# Mutations in a nanobody designed against a MarR family regulator

The target is a MarR family winged helix-turn-helix transcriptional regulator from Thermodesulfobacteriota.

Target sequence: MLNNTLAARLKASGIDMTSEQWGAIIILLNEGAMSQGHLGERLHLEKSSVSRLTNGLEKRGWIERTKDSKDSRQRLVEPTPKALETAEQCAIIARSIHEEAQLGMNESEMIASRSLLTKIIKNLEGASK

Starting nanobody, numbered sequentially: QVQLQESGGGLVQAGGSLRLSCAASGRTSRIHVMGWFRQAPGKEREFVAAILAFTKYTYDADSVKGRFAISRDNAKNTVYLQMNSLKPEDTAVYYCAATRLVGLPESEEEFDYWGQGTQVTVSS

Backbone model:
């Protein structure tokens, strides 16, 4: 329910991003450039699945591919400035959904819900670590 | 690799205003969130306000909502905390904090870099 509400709100704001794409972007923003294989391990994806994911992200301008300076056979994926802007917008929208859900709550309920939301956001940002 | 320097603290009467500044230096390119915490004597450090690097979206603690405003000058790598309608309960050491974490962090553990703090004292 919460993830479906978030996805609908993101799409209405012009952000058409799957939860899998979101997970990849957050990992790259938090950890920096890495190989496609390493990203696949972080996301628990088969090689063909991570390849489709990164191709889609590149086509939309959310990642770029670069050669590893230490191993020229290795391609690195890294987030673009567009990815950072998108991630900030997603976080803001998620907070607005949480604030709407708090309407009519007493102080104790609001404290509990903020703690839960923080935990949810952390889990989504670090789920593949 | 990131240094944070606060300034602008001091003594002010209740109802008054102060503006705090925090200048960031070093490897600031991956700092995604900057903000302020405060610690009153005998109390734990608590979140005050934060601002995102790209969108400049701001969020703050309920205890300061409507009275404090955070802003950012990206050209100077500096964040500001405008504190209005100050109360004696706002007396604390104010710390600038920064993190590479993307999101809306509010807990002390989520912030990687800290300033040395600046004292704000509000007299009744």
């Amino acid at each position: 329910m919460l993830n479906n509400t978030l996805a609908a709100r993101l799409k209405a704001s012009g952000i058409d991003m799957t939860s899998e794409q979101w997970g990849a972007i957050i990992i790259l923003l938090n950890e920096g450039a890495m190989s496609q294989g390493h990203l696949g391990e972080r996301l628990h994806l088969e090689k063909s699945s991570v390849s489709r994911l990164t191709n889609g992200l590149e086509k939309r301008g959310w990642i770029e591919r670069t050669k590893d300076s230490k191993d020229s056979r290795q391609r690195l994926v890294e987030p673009t400035p567009k990815a950072l802007e998108t991630a900030e917008q997603c976080a803001i929208i998620a907070r607005s959904i949480h604030e709407e859900a708090q309407l009519g709550m007493n102080e104790s309920e609001m404290i509990a819900s903020r703690s839960l939301l923080t935990k949810i956001i952390k889990n989504l940002e670090g789920a593949s670590k | 690799q990131v240094q944070l320097q606060e300034s602008g603290g001091g003594l002010v009467q209740a109802g008054g205003s102060l503006r705090l500044s925090c200048a960031a230096s070093g490897r600031t390119s991956r700092i995604h969130v900057m903000g302020w915490f405060r610690q009153a004597p005998g109390k734990e450090r608590e979140f005050v306000a934060a601002i995102l690097a790209f969108t400049k979206y701001t969020y703050d603690a309920d205890s300061v909502k409507g009275r404090f405003a955070i802003s950012r000058d990206n050209a100077k790598n500096t964040v500001y905390l405008q504190m209005n309608s100050l109360k004696p309960e706002d007396t604390a050491v104010y710390y600038c904090a920064a993190t590479r974490l993307v999101g809306l962090p509010e807990s002390e553990e989520e912030f990687d870099y800290w300033g040395q703090g600046t004292q704000v004292t509000v007299s009744s």

Every structure and outcome described here is a computed prediction rather than an experimental measurement.

## Step 1: p.Leu104Lys

The way I see it, p.Leu104Lys is a large predicted loss for binding. The binder's Leu104, in CDR3, rests against target Ala91 and Arg95, whereas the lysine variant cannot be placed reliably. A positive charge plausibly suits neither the nonpolar alanine nor the like-charged arginine. The starting design remains the parent.

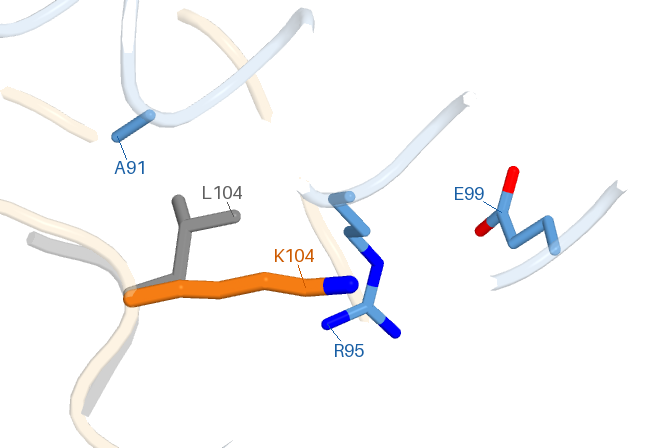
p.Leu104Lys laid onto the parent's pose near Ala91, Arg95 and Glu99, with the old side chain gray, the new one orange and target residues blue. Throughout, dashed lines are the polar contacts of just the one model drawn; the description keeps to bonds found in a majority of the models.

## Step 2: p.Arg100Asn

The thing to know about p.Arg100Asn is that it leaves the predicted interaction essentially alone. In CDR3, arginine only grazes target Asn30, while asparagine hydrogen-bonds to its backbone. The new bond may merely replace one with water. The parent stands.

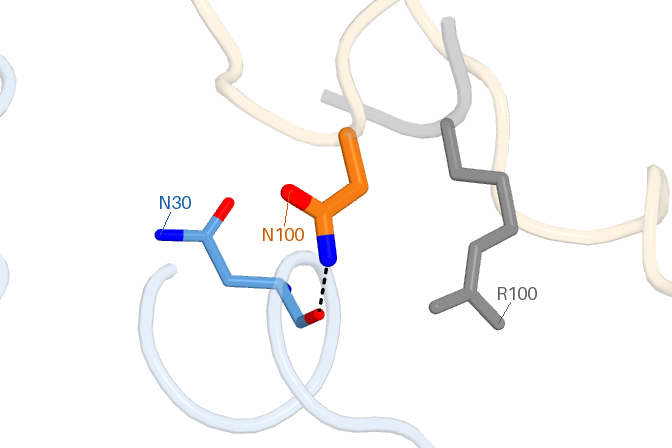
p.Arg100Asn beside target Asn30.

## Step 3: p.Phe54Ala

After p.Phe54Ala, the binder is predicted to bind tighter. Like phenylalanine, alanine at this CDR2 position meets target Leu84 and Glu85 and bonds through its backbone to Glu88, although binder Tyr57 loses touch with Arg95. The contacts do not explain the gain; perhaps the ring crowds the target helix. This variant becomes the parent.

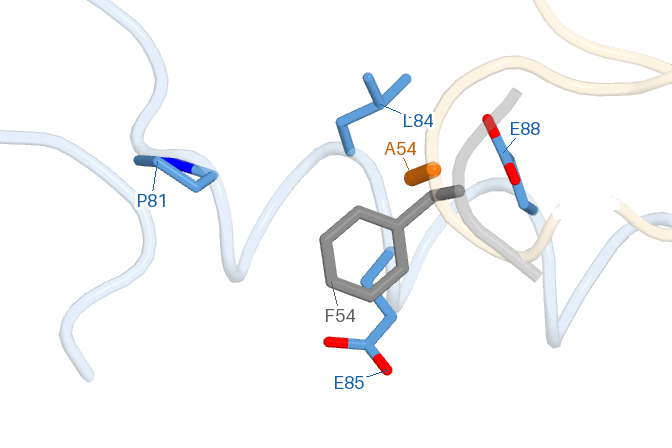
p.Phe54Ala with target Pro81, Leu84, Glu85 and Glu88.

## Step 4: p.Leu52Trp and p.Tyr57Leu

With p.Leu52Trp and p.Tyr57Leu, predicted engagement with the target fades sharply. In the parent's CDR2, Leu52 lies against target Glu88 and Ile92, and Tyr57 against Ile92. The variant has no dependable modelled arrangement. Tryptophan may be too bulky, or the tyrosine ring may be missed, but the effects cannot be separated. Neither mutation is kept.

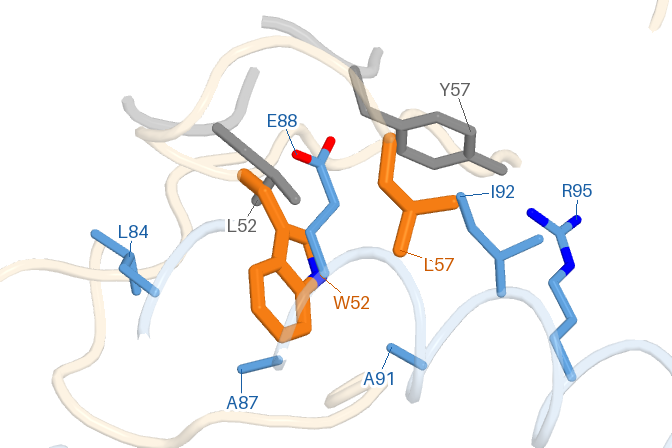
p.Leu52Trp and p.Tyr57Leu with target Leu84, Ala87, Glu88, Ala91, Ile92 and Arg95.

## Step 5: p.Thr55Gln

For this binder, p.Thr55Gln hinders predicted binding. The CDR2 threonine hydrogen-bonds to target Glu88 through both backbone and side chain. Glutamine keeps the backbone bond and touches Glu88 and Ile92, but its side chain bonds to the backbone of Glu85 instead. A short hydroxyl serving the carboxylate seems more valuable than a flexible amide reaching elsewhere. Threonine stays.

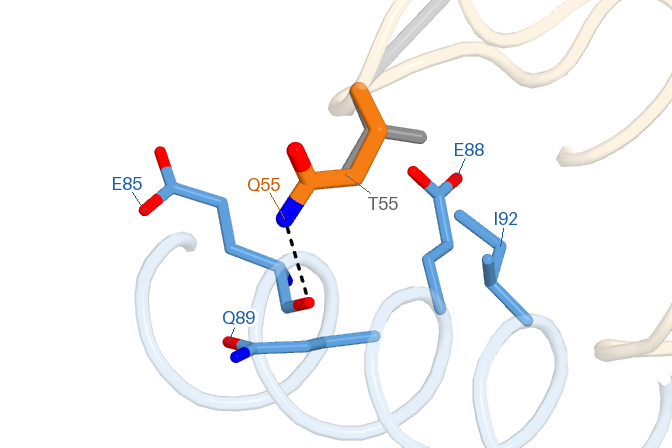
p.Thr55Gln with target Glu85, Glu88, Gln89 and Ile92.

## Step 6: p.Leu104Phe

The way I see it, p.Leu104Phe is a predicted gain for binding. Phenylalanine retains leucine's contacts with target Ala91 and Arg95 and adds Ile92, so its flat ring probably covers this largely nonpolar patch more fully.

Elsewhere, binder Thr55 reaches Ile92, Tyr57 regains Arg95, and Arg100 bonds to the backbone of target Asn30. Binder Val102 leaves Ala87, and Glu106 loses its salt bridge to Arg95. The mutation joins p.Phe54Ala in the parent.

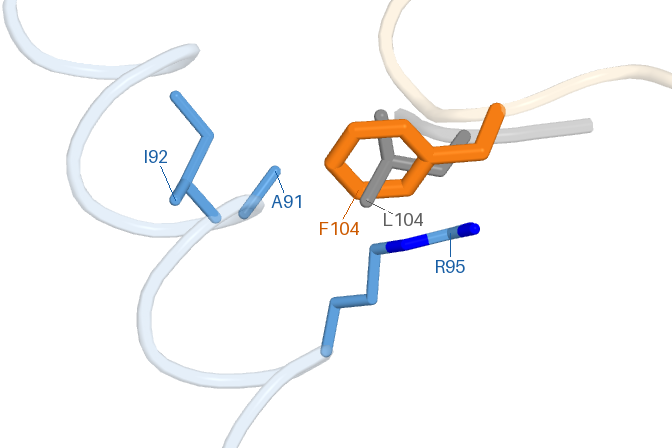
p.Leu104Phe with target Ala91, Ile92 and Arg95.

## Step 7: p.Phe104Trp

The thing to know about p.Phe104Trp is that it weakens the predicted interaction. Tryptophan keeps target Ala91 and Arg95, bonds to the Ala91 backbone and reaches His98. Binder Arg30 meets target Glu31, and the Val102 contact and Glu106 salt bridge just lost both return. However, binder residues 104 and 55 both lose Ile92, suggesting that covering it matters more than these additions. Phenylalanine is retained.

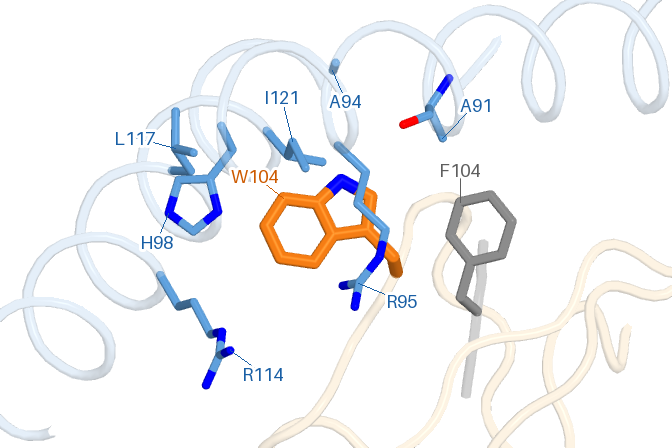
p.Phe104Trp with target Ala91, Ala94, Arg95, His98, Arg114, Leu117 and Ile121.

## Step 8: p.Leu52Ser

After p.Leu52Ser, the binder is predicted to bind more loosely. Serine trades leucine's packing against target Glu88 for a hydrogen bond to it. Binder Thr55 loses Ile92, and Val102 shifts from target Ile26 to Ala87. Leucine's nonpolar bulk may support the neighbouring contacts in a way that a small hydroxyl cannot. The parent is unchanged.

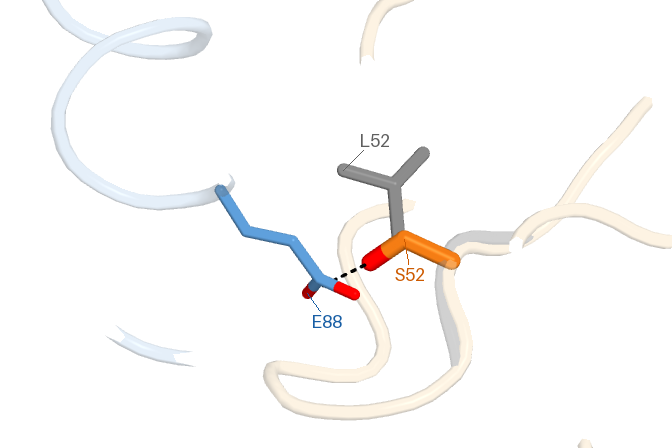
p.Leu52Ser beside target Glu88, with the parent laid onto the variant's pose.

## Step 9: p.Ala53Tyr

The p.Ala53Tyr variant's engagement with the target is expected to remain steady. Both residues bond to target Glu88 through the CDR2 backbone, and tyrosine also leans on Leu84. Binder Arg30 picks up target Glu31, and Val102 picks up Ala87. The backbone appears to do the useful work at position 53, and alanine stays.

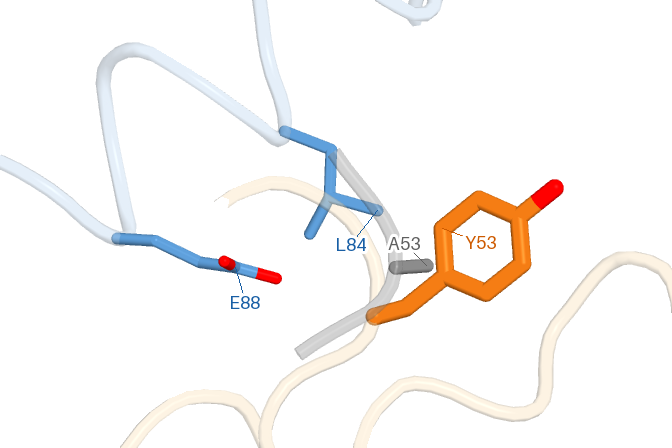
p.Ala53Tyr with target Leu84 and Glu88.

## Step 10: p.Tyr59Phe

For this binder, p.Tyr59Phe is predicted to be binding-neutral. Either ring at this CDR2 position only brushes target Arg95, so the hydroxyl probably contributes little. The mutation is not carried forward.

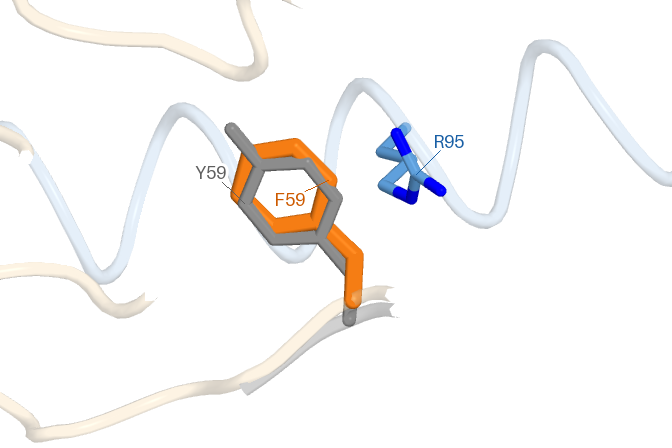
p.Tyr59Phe beside target Arg95.

## Step 11: p.Tyr57Trp

The way I see it, p.Tyr57Trp is a non-event for predicted binding. Tyrosine lies against target Ile92 and Arg95; tryptophan holds only Ile92, while binder Val102 gains Ala87. Either aromatic seems to cover the isoleucine adequately. The parent keeps tyrosine.

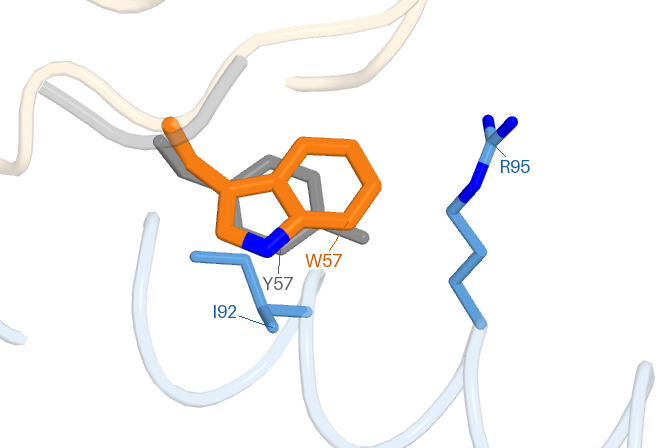
p.Tyr57Trp with target Ile92 and Arg95.

## Step 12: p.Val102Leu

The thing to know about p.Val102Leu is that it weakens the modelled interaction. The CDR3 valine touches target Ile26 and Leu29, but leucine keeps only Leu29. Binder Arg30 replaces Arg100 in bonding to the backbone of target Asn30, and also meets Glu31. Leucine is no less hydrophobic, so its shape and the lost Ile26 contact are the likelier cause. It is discarded.

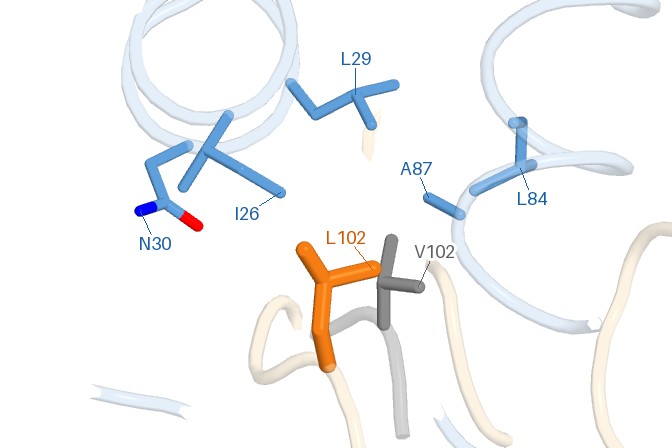
p.Val102Leu with target Ile26, Leu29, Asn30, Leu84 and Ala87.

## Step 13: p.Leu52Val and p.Leu101Phe

After p.Leu52Val and p.Leu101Phe, the binder is expected to bind far more loosely. The parent's Leu52 sits against target Glu88, while Leu101, in CDR3, skims Asn30. The variant yields no trustworthy complex. Shortening residue 52 may remove support, as serine seems to, but the phenylalanine could also be responsible. Both mutations are dropped.

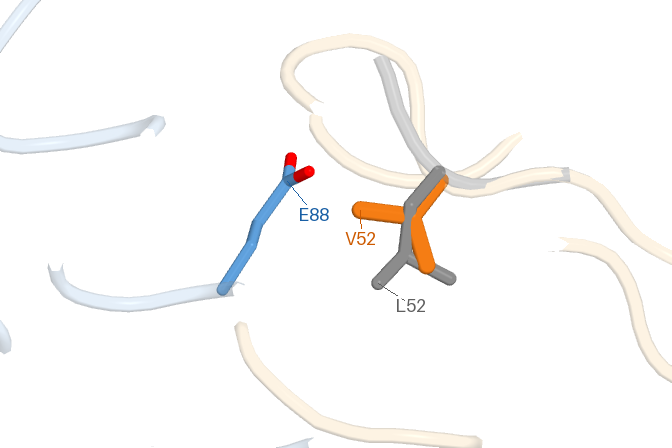
p.Leu52Val beside target Glu88, with the variant laid onto the parent's pose.

## Step 14: p.His32Trp and p.Val102Phe

With p.His32Trp and p.Val102Phe, predicted engagement with the target intensifies. In CDR1, tryptophan preserves histidine's contacts with target Leu29 and Leu84 and adds a hydrogen bond to the Leu29 backbone. Phe102 keeps valine's Ile26 and Leu29, extends to Leu84, Ala87, Glu88 and Ala91, and bonds through its backbone to Asn30.

Binder Arg30 now bonds to the backbones of target Leu29 and Asn30, Arg100 gives up its bond, and Glu106 recovers its salt bridge with Arg95. The rings plausibly fill a hydrophobic surface between the target's helices, though neither can be credited alone. Both enter the parent.

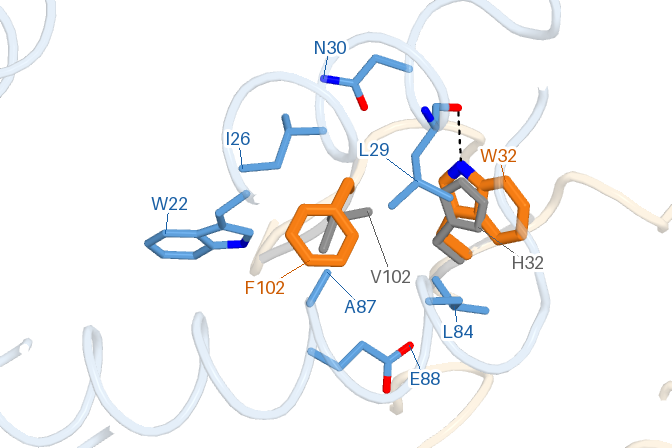
p.His32Trp and p.Val102Phe with target Trp22, Ile26, Leu29, Asn30, Leu84, Ala87 and Glu88.

## Step 15: p.Ala53Lys

For this binder, p.Ala53Lys makes little difference to predicted binding. Like tyrosine before it, lysine keeps the backbone bond to target Glu88 and adds contact with Leu84. It forms no salt bridge, and the side chain again seems incidental. Alanine remains.

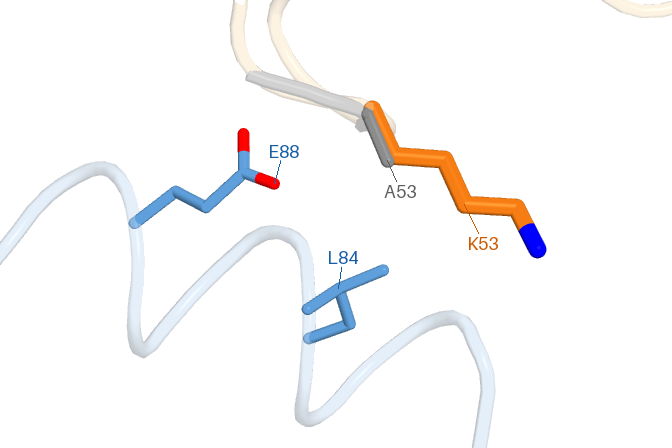
p.Ala53Lys with target Leu84 and Glu88.

## The resulting design

The best design is that of step 14, carrying p.His32Trp, p.Phe54Ala, p.Val102Phe and p.Leu104Phe. It is predicted to bind far better than the starting nanobody, and its interface is modelled with confidence.

Final sequence: QVQLQESGGGLVQAGGSLRLSCAASGRTSRIWVMGWFRQAPGKEREFVAAILAATKYTYDADSVKGRFAISRDNAKNTVYLQMNSLKPEDTAVYYCAATRLFGFPESEEEFDYWGQGTQVTVSS

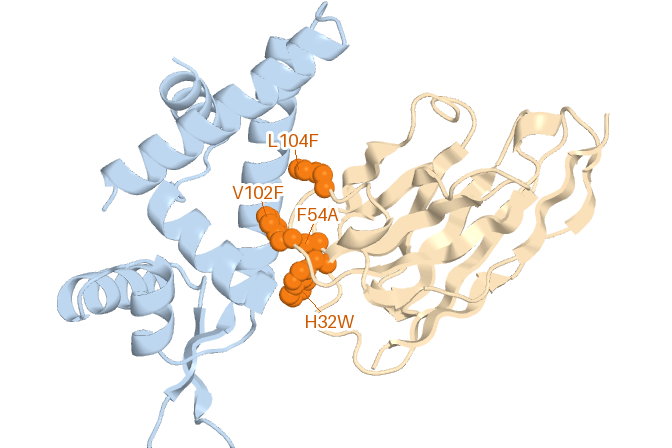
The whole final complex, with the target pale blue, the binder pale orange and side chains that differ from the start as orange spheres.

## What the target wants from a binder

The predictions favor aromatic coverage of two adjoining target patches. The surface formed by Ile26, Leu29, Leu84 and Ala87 suits binder Trp32 and Phe102, which are tested only together. The patch of Ala91, Ile92 and Arg95 prefers phenylalanine at binder position 104, with tyrosine or tryptophan at 57 also covering Ile92.

Target Glu88 is the polar anchor, bonded by the backbone of binder residues 53 to 55 and the hydroxyl of Thr55. Around it, the predictions favor leucine at 52 and alanine over phenylalanine at 54. Binder Arg30 and Glu106 add polar contacts that are not tested directly, while positions 53, 59 and 100 tolerate the mutations tried.

The predictions argue against lysine or tryptophan at binder position 104, serine at 52, glutamine at 55 and leucine at 102, and strongly against both double mutations involving Leu52. They favor side chains that fit the nonpolar surface while preserving the Glu88 bonds, and an added hydrogen bond alone is no assurance of improvement.